# Reshaping a nanobody against a Haemonchus secreted protein

The target is the 15 kDa excretory/secretory protein of Haemonchus, a parasitic nematode. Its sequence, possibly just one domain, is: MFFAFAVLLIALATREAYGESQLNTKFILGSGNQVMFENINKEYNTHLKWDDDLAAKAMVEAVRPHYRLLWNTGDYFTIRNDKLFTKRYVGPLEEKVRLVLLNPFKKYADKLRQLPEGTTYGCNGFFDTDTMPNDNYLYVACVYNIPN

The binder is a 126-residue nanobody that starts as: QVQLVESGGGLVQAGDSLRLSCAASGRSGRILFDGWFRQALGKEREFVAVIVASDGTTYYTDSVKGRFTISRDNAKNTVYLQMNSLKPEDTAVYYCARDTTRPDEERGRPVPESYWGQGTQVTVSS

Computed backbone of the complex, before any changes:
């Protein structure tokens, strides 16, 4: 047990440092992450259809949640959150995104399940690895356009 | 403090092109993105285009896709909006915006900051 525990701690520490160094420190989640967001959303509603333009709006919404006054006032429904992760936190990006979305998806679970067929959506985010010395900050938003 | 100054607006005919410039000066935190917004008379300000500082990714509102191009010149600290095939519906005051972030160690989070220019008028006659 003692030897196995020490080996596990060394492996976790090595993976944490190596994993953080391999992540893009300045990237947009929506670029190349469409499948991840589709997998997350289909757990609530399988009829949602991805829309690249809504993903672009979601990028702005993730960073600046009050910009919706600068979008059209149509039937957009928005989920947004942000979360701090210490730089020692090792884990895949999808796990972090799910943690950011956990509380707002719980809050709106019934609404998500009831979104009608024909609803389009996009999600995006920003993983800020550079502004804080010891922490990363992950911003995520999803924007849903409900058909009339 | 960051100051943003737009230029390049004017009166043009439908089908013409214009290039707007947004010169930034002063000190700020790390730039997240620069953008262009517009406000037509009697309407709310709307998103036009954004460029992400870290990788140059761009996004556009539907009505301008294929006609407008946002770009940055990092050496000049200037953001551009190339507007081609202008329509009367593009008539508006155009504003540039810069979103930045800086550390706030006391609050344990980044602090986002927004800066806006004064606007430049674009008028497109039919």

The site on the target combines a hydrophobic helix face (Met59, Val60, Val63), strand residues (Phe126, Asp128, Tyr137) and loops bearing Lys26, Arg64, Pro65, Thr131 and Met132. Numbering is sequential along each chain and follows no antibody scheme.

All structures here are predicted, and every effect on binding is judged from those models rather than measured. Each variant is built from the best design so far, the running best, and compared with it.

## CDR1 and its surroundings

Once F33Q is introduced, the predicted interaction with the target weakens. The binder's Phe33, in CDR1, rests against target Val63, whereas the glutamine variant cannot be placed reliably. A polar amide is probably a poor substitute for a ring on this hydrophobic helix face.

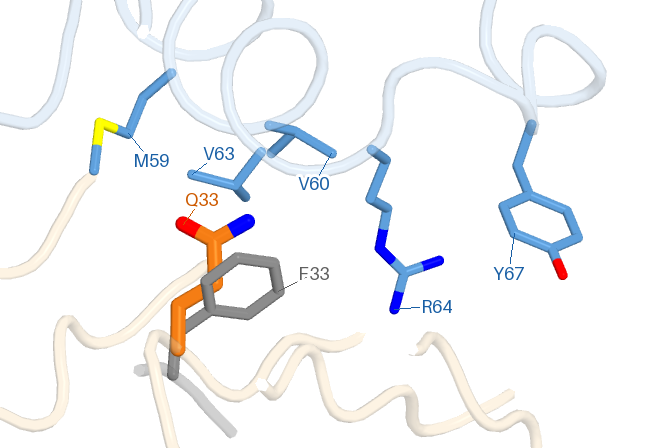
F33Q near target Met59, Val60 and Val63, with the old side chain gray, the new one orange and target residues blue. Throughout, dashed lines are the polar contacts of just the one model drawn; the description keeps to bonds found in a majority of the models.

Predicted binding, given R30I and T101Y, drops sharply. Arg30 in CDR1 forms a salt bridge with target Asp128, touches Asp130 and hydrogen-bonds to Thr131, which Thr101 in CDR3 also contacts. The variant has no dependable pose. Greasier side chains may suit this polar patch badly, but the two effects cannot be separated.

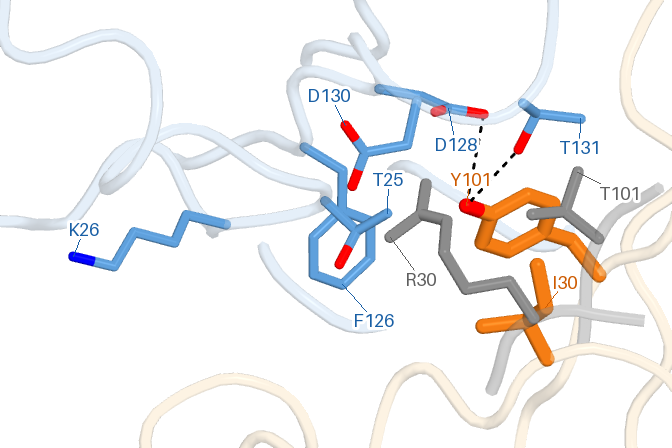
R30I and T101Y near target Asp128, Asp130 and Thr131.

With R30N, S54N and P110V in place, the target is predicted to be engaged less well than by the running best. Asn30 gives up the salt bridge but hydrogen-bonds to target Lys26 and Thr131. Asn54 in CDR2 bonds to the backbone of Lys26, a residue the serine only grazes. Val110 in CDR3 keeps the proline's contacts with target Thr131, Met132 and Tyr137. These contacts point to no clear culprit.

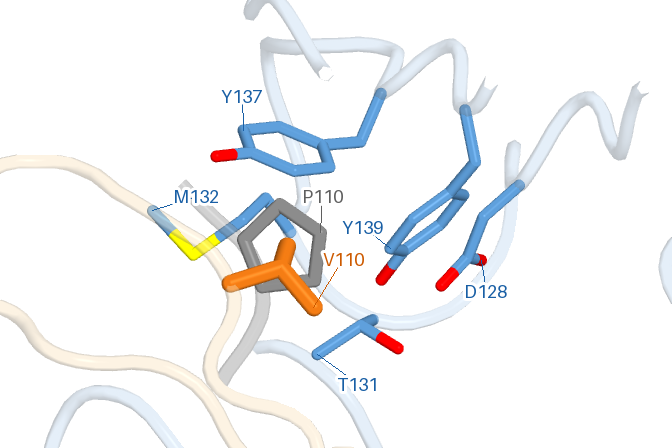
P110V near target Thr131, Met132 and Tyr137, with the old binder overlaid on the new pose.

## Around Val63 and Phe126

Next to the running best, the variant with R30N and D99F is predicted to bind better. Asn30 keeps a hydrogen bond to target Thr131. In CDR3, Asp99's salt bridge with target Arg64 gives way to a phenyl ring against Val60 and Val63. The binder's Leu32 also gains contact with Val63, Phe33 reaches Val60, and Thr101 bonds to Thr131. A fuller hydrophobic cluster plausibly outweighs the lost salt bridges, though neither replacement is tested alone. Both are carried forward.

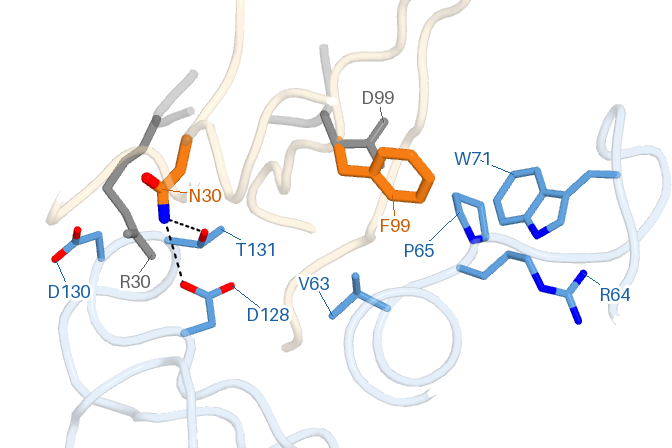
R30N and D99F near target Val63, Arg64, Asp128 and Thr131.

Three changes are made to the binder: F33Y, F99Y and R102D. The computed outcome for binding is a decline. Both tyrosines keep target Val63 but lose Val60, and Tyr33 picks up Phe27. Position 102 in CDR3 only skims Thr131 with either charge, while Asn30 loses its bond to that residue. Hydroxyls may be costly to bury in the cluster, although the charge reversal could also contribute.

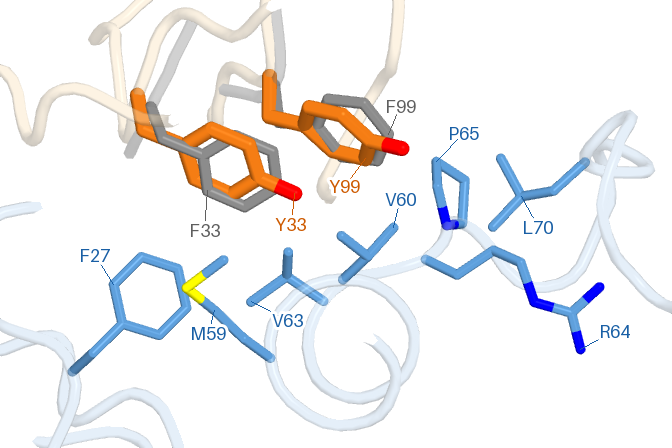
F99Y and F33Y near target Phe27, Val60 and Val63.

In terms of predicted binding, T101Y alone is a step backward from the running best. Thr101 hydrogen-bonds to target Asp128 and Thr131. The tyrosine instead meets Phe126 and bonds to Tyr139, the pose shifts, and Asn30 loses its bond to Thr131. The ring seems too large for this polar niche.

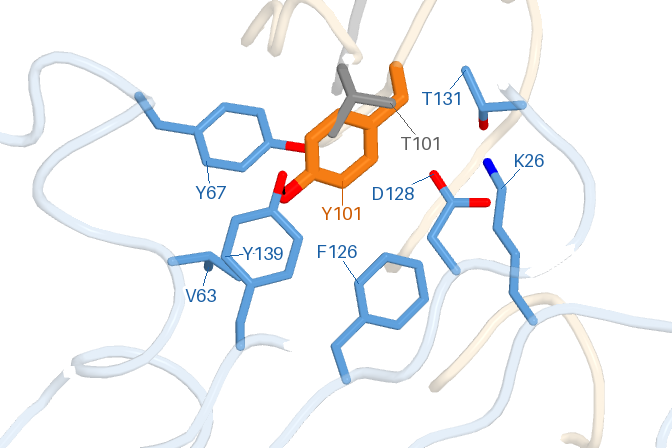
T101Y among target Phe126, Asp128, Thr131 and Tyr139.

Once L32G is introduced, the modelled interaction weakens. Leu32 in CDR1 touches both target Val63 and Phe126, whereas glycine merely brushes Lys26 and Phe126. The binder's Phe33 gains Met59, but Phe99 loses Val60 and Ser114 loses Pro65. Removing the side chain probably leaves a gap between helix and strand.

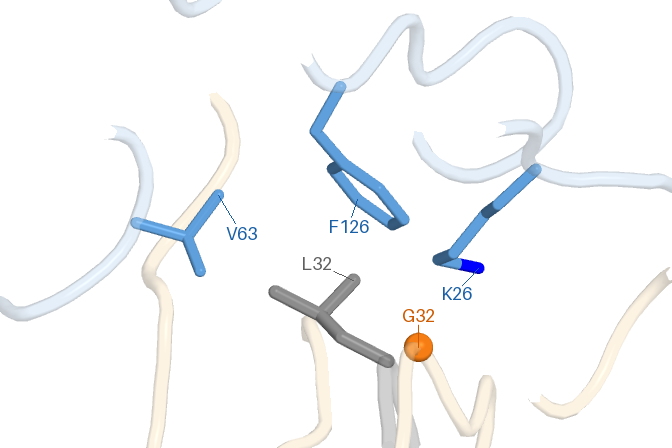
L32G near target Lys26, Val63 and Phe126.

## The Lys26 and Pro65 flanks

Predicted binding, given E113Y, drops. Both glutamate and tyrosine at this CDR3 position make only glancing contact with target Pro65, so the contacts do not explain the decline.

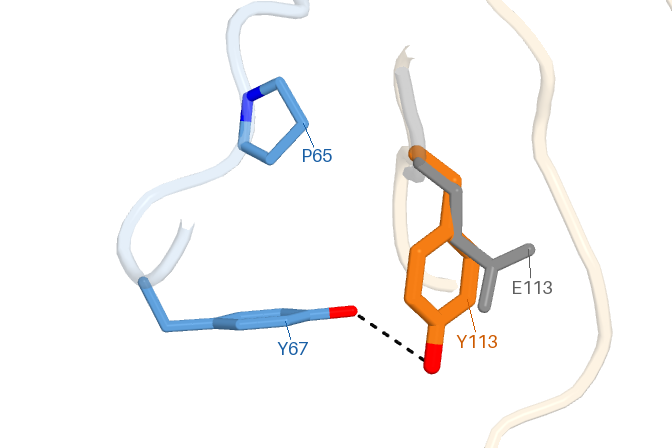
E113Y near target Pro65 and Tyr67.

With N30Q and Y59F in place, the target is predicted to be engaged worse than by the running best. The longer Gln30 trades a hydrogen bond to target Thr131 for one to Lys26, which the binder's Leu32 now touches too. Phe59 in CDR2 keeps the tyrosine's contacts with target Ile28 and Met59 and adds Ala56. Losing the link to Thr131 may matter, but so may losing the hydroxyl.

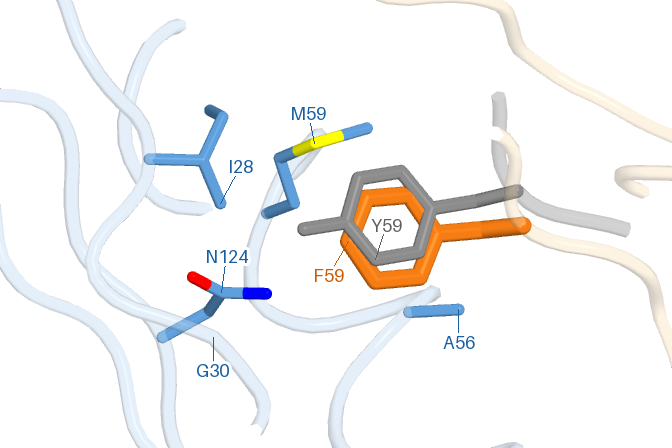
Y59F near target Ile28, Ala56 and Met59.

Next to the running best, the variant with S54I and S114K is expected to bind worse. Ile54 leans on target Lys26, where the serine has no lasting contact. Lys114 in CDR3 keeps the contact with target Pro65 but brings a positive charge close to Arg64. Repulsion is a plausible cause, though it is not isolated.

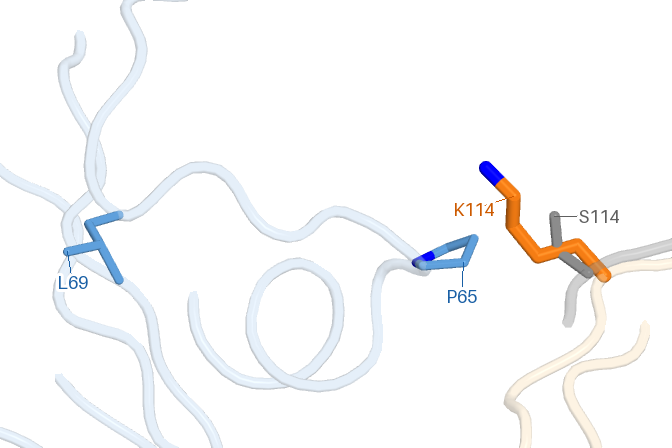
S114K near target Pro65 and Leu69.

## The hydrophobic patch and neighbouring loops

A change is made to the binder: L32I. The predicted outcome for binding is an improvement. Isoleucine touches target Val63 and Phe126 just as leucine does, so the partners alone do not explain the gain. Branching nearer the backbone may fit the space better or steady CDR1. This replacement is carried forward.

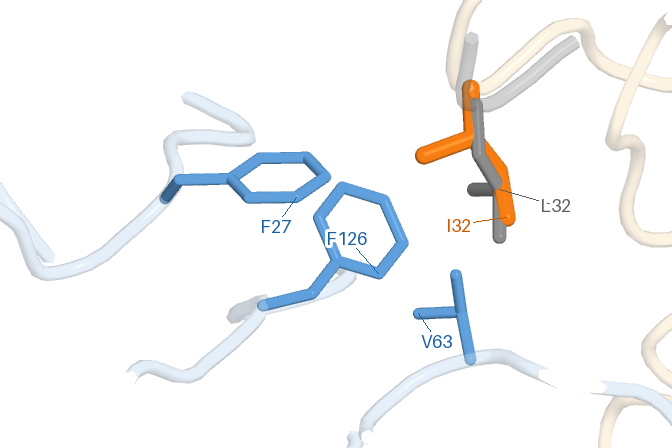
L32I near target Val63 and Phe126.

In terms of predicted binding, D104Y with S114W is a step backward from the running best. Position 104 in CDR3 stays at the fringe of target Met132. Trp114 extends the serine's Pro65 contact to target Trp71 and Val63, bonding to the latter's backbone. Despite further gains elsewhere, the binder's Ile32 loses Val63, Phe33 loses Val60, and Thr61 loses its bond to Asp53. The bulky indole may unsettle the central cluster.

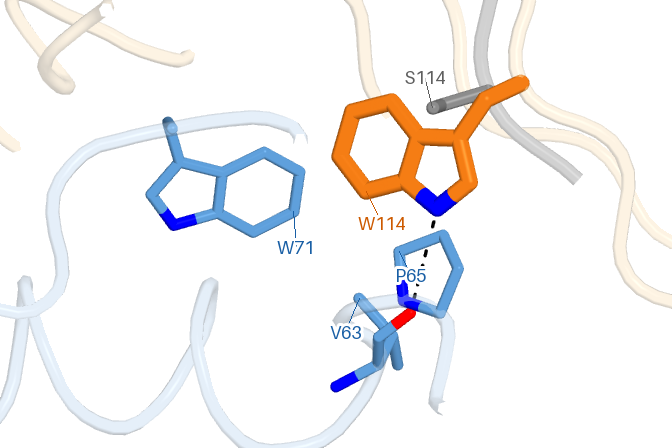
S114W near target Val63, Pro65 and Trp71.

Once P110Q is introduced, the predicted interaction persists essentially unaltered. Gln110 keeps target Met132 and Tyr137, leaves Thr131, hydrogen-bonds to Asp128 and makes a backbone bond with Tyr139. Meanwhile the binder's Thr101 loses its bonds to Asp128 and Thr131. Gains and losses appear to cancel, and the proline stays.

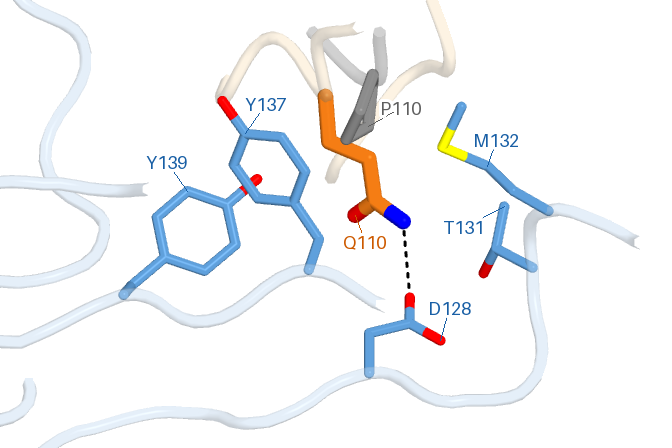
P110Q near target Asp128, Met132, Tyr137 and Tyr139.

Predicted binding, given I31E, A53W and G108N, rises. Glu31 in CDR1 makes a backbone hydrogen bond with target Lys26, where isoleucine has no stable contact. Neither Ala53 nor Trp53 in CDR2 holds onto the target. Asn108 in CDR3 loses the glycine's backbone bond to Tyr137 and only grazes target Leu84, Met132 and Asp135. The binder's Phe33 gains Met59 and Tyr59 gains Ala56, but these contacts also appear in weaker variants, so the cause is unclear. All three replacements are carried forward.

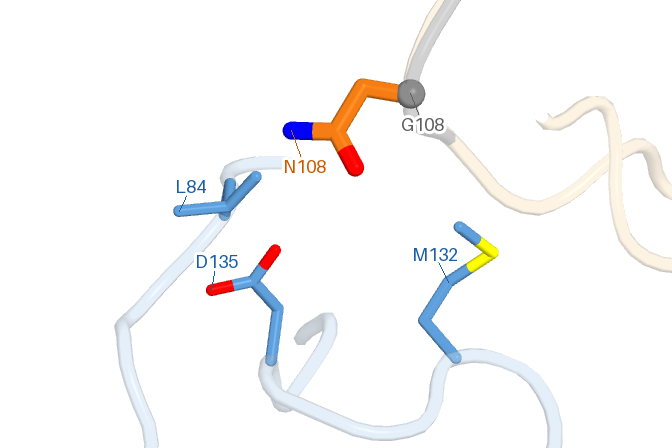
G108N near target Leu84, Met132 and Asp135.

With D34Q, V52L and E113S in place, the target is predicted to be engaged far worse than by the running best. Position 34 in CDR1 makes no lasting contact either way, Leu52 in CDR2 meets target Ile28 as valine does, and position 113 still only skims Pro65. Elsewhere, the binder's Asn30 loses a bond to Asp128 and Ser54 loses contact with Lys26. This hardly accounts for so large a fall, which may reflect altered loop shapes.

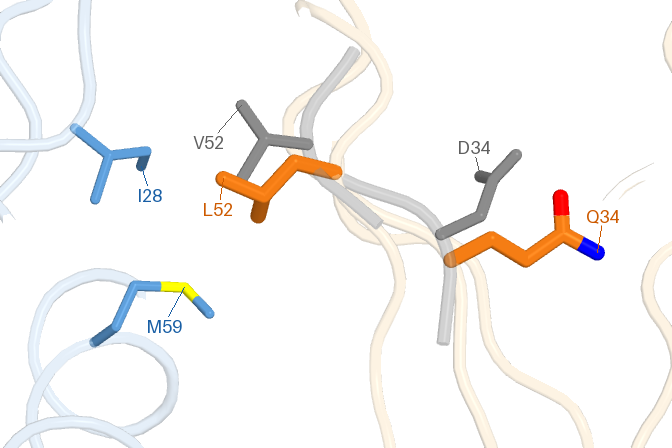
V52L and D34Q near target Ile28 and Met59.

## The whole interface

The best design overall carries R30N, I31E, L32I, A53W, D99F and G108N. It is predicted to bind far better than the start, with a confidently modelled interface. Its sequence is: QVQLVESGGGLVQAGDSLRLSCAASGRSGNEIFDGWFRQALGKEREFVAVIVWSDGTTYYTDSVKGRFTISRDNAKNTVYLQMNSLKPEDTAVYYCARFTTRPDEERNRPVPESYWGQGTQVTVSS

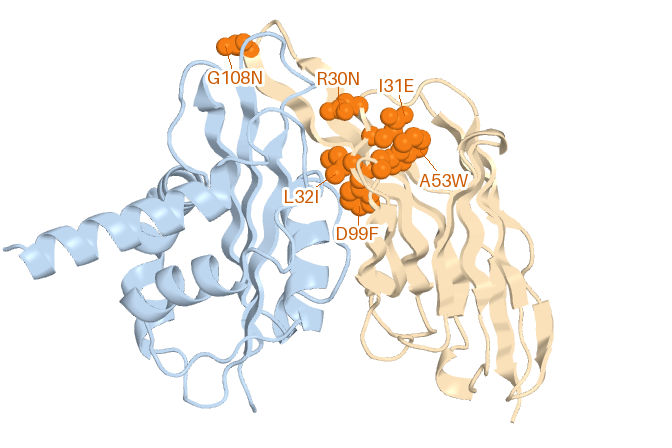
The final complex, with the target pale blue, the binder pale orange and side chains that differ from the start as orange spheres.

The predictions favor a hydrophobic center over the target's Met59, Val60, Val63 and Phe126. The binder supplies it with phenylalanines at 33 and 99 and an aliphatic side chain at 32, where isoleucine outdoes leucine and glycine falls short. Framework Phe37 and Phe47 extend this cover, while Val52 and Tyr59 meet target Ile28.

Beside that center, the models favor compact hydrogen-bonding side chains, the binder's Asn30 and Thr101, facing target Asp128 and Thr131. Binder Arg109 pairs with target Asp82, and position 110 accepts proline or glutamine against Met132 and Tyr137. The starting salt bridges to target Asp128 and Arg64 appear dispensable.

The predictions argue against glutamine at binder position 33 and tyrosine at 101 or 113. More tentatively, since these come with other replacements, they discourage tyrosines at 33 and 99, and lysine or tryptophan at 114. They favor preserving the hydrophobic center and its polar border over simply adding contacts at the edge.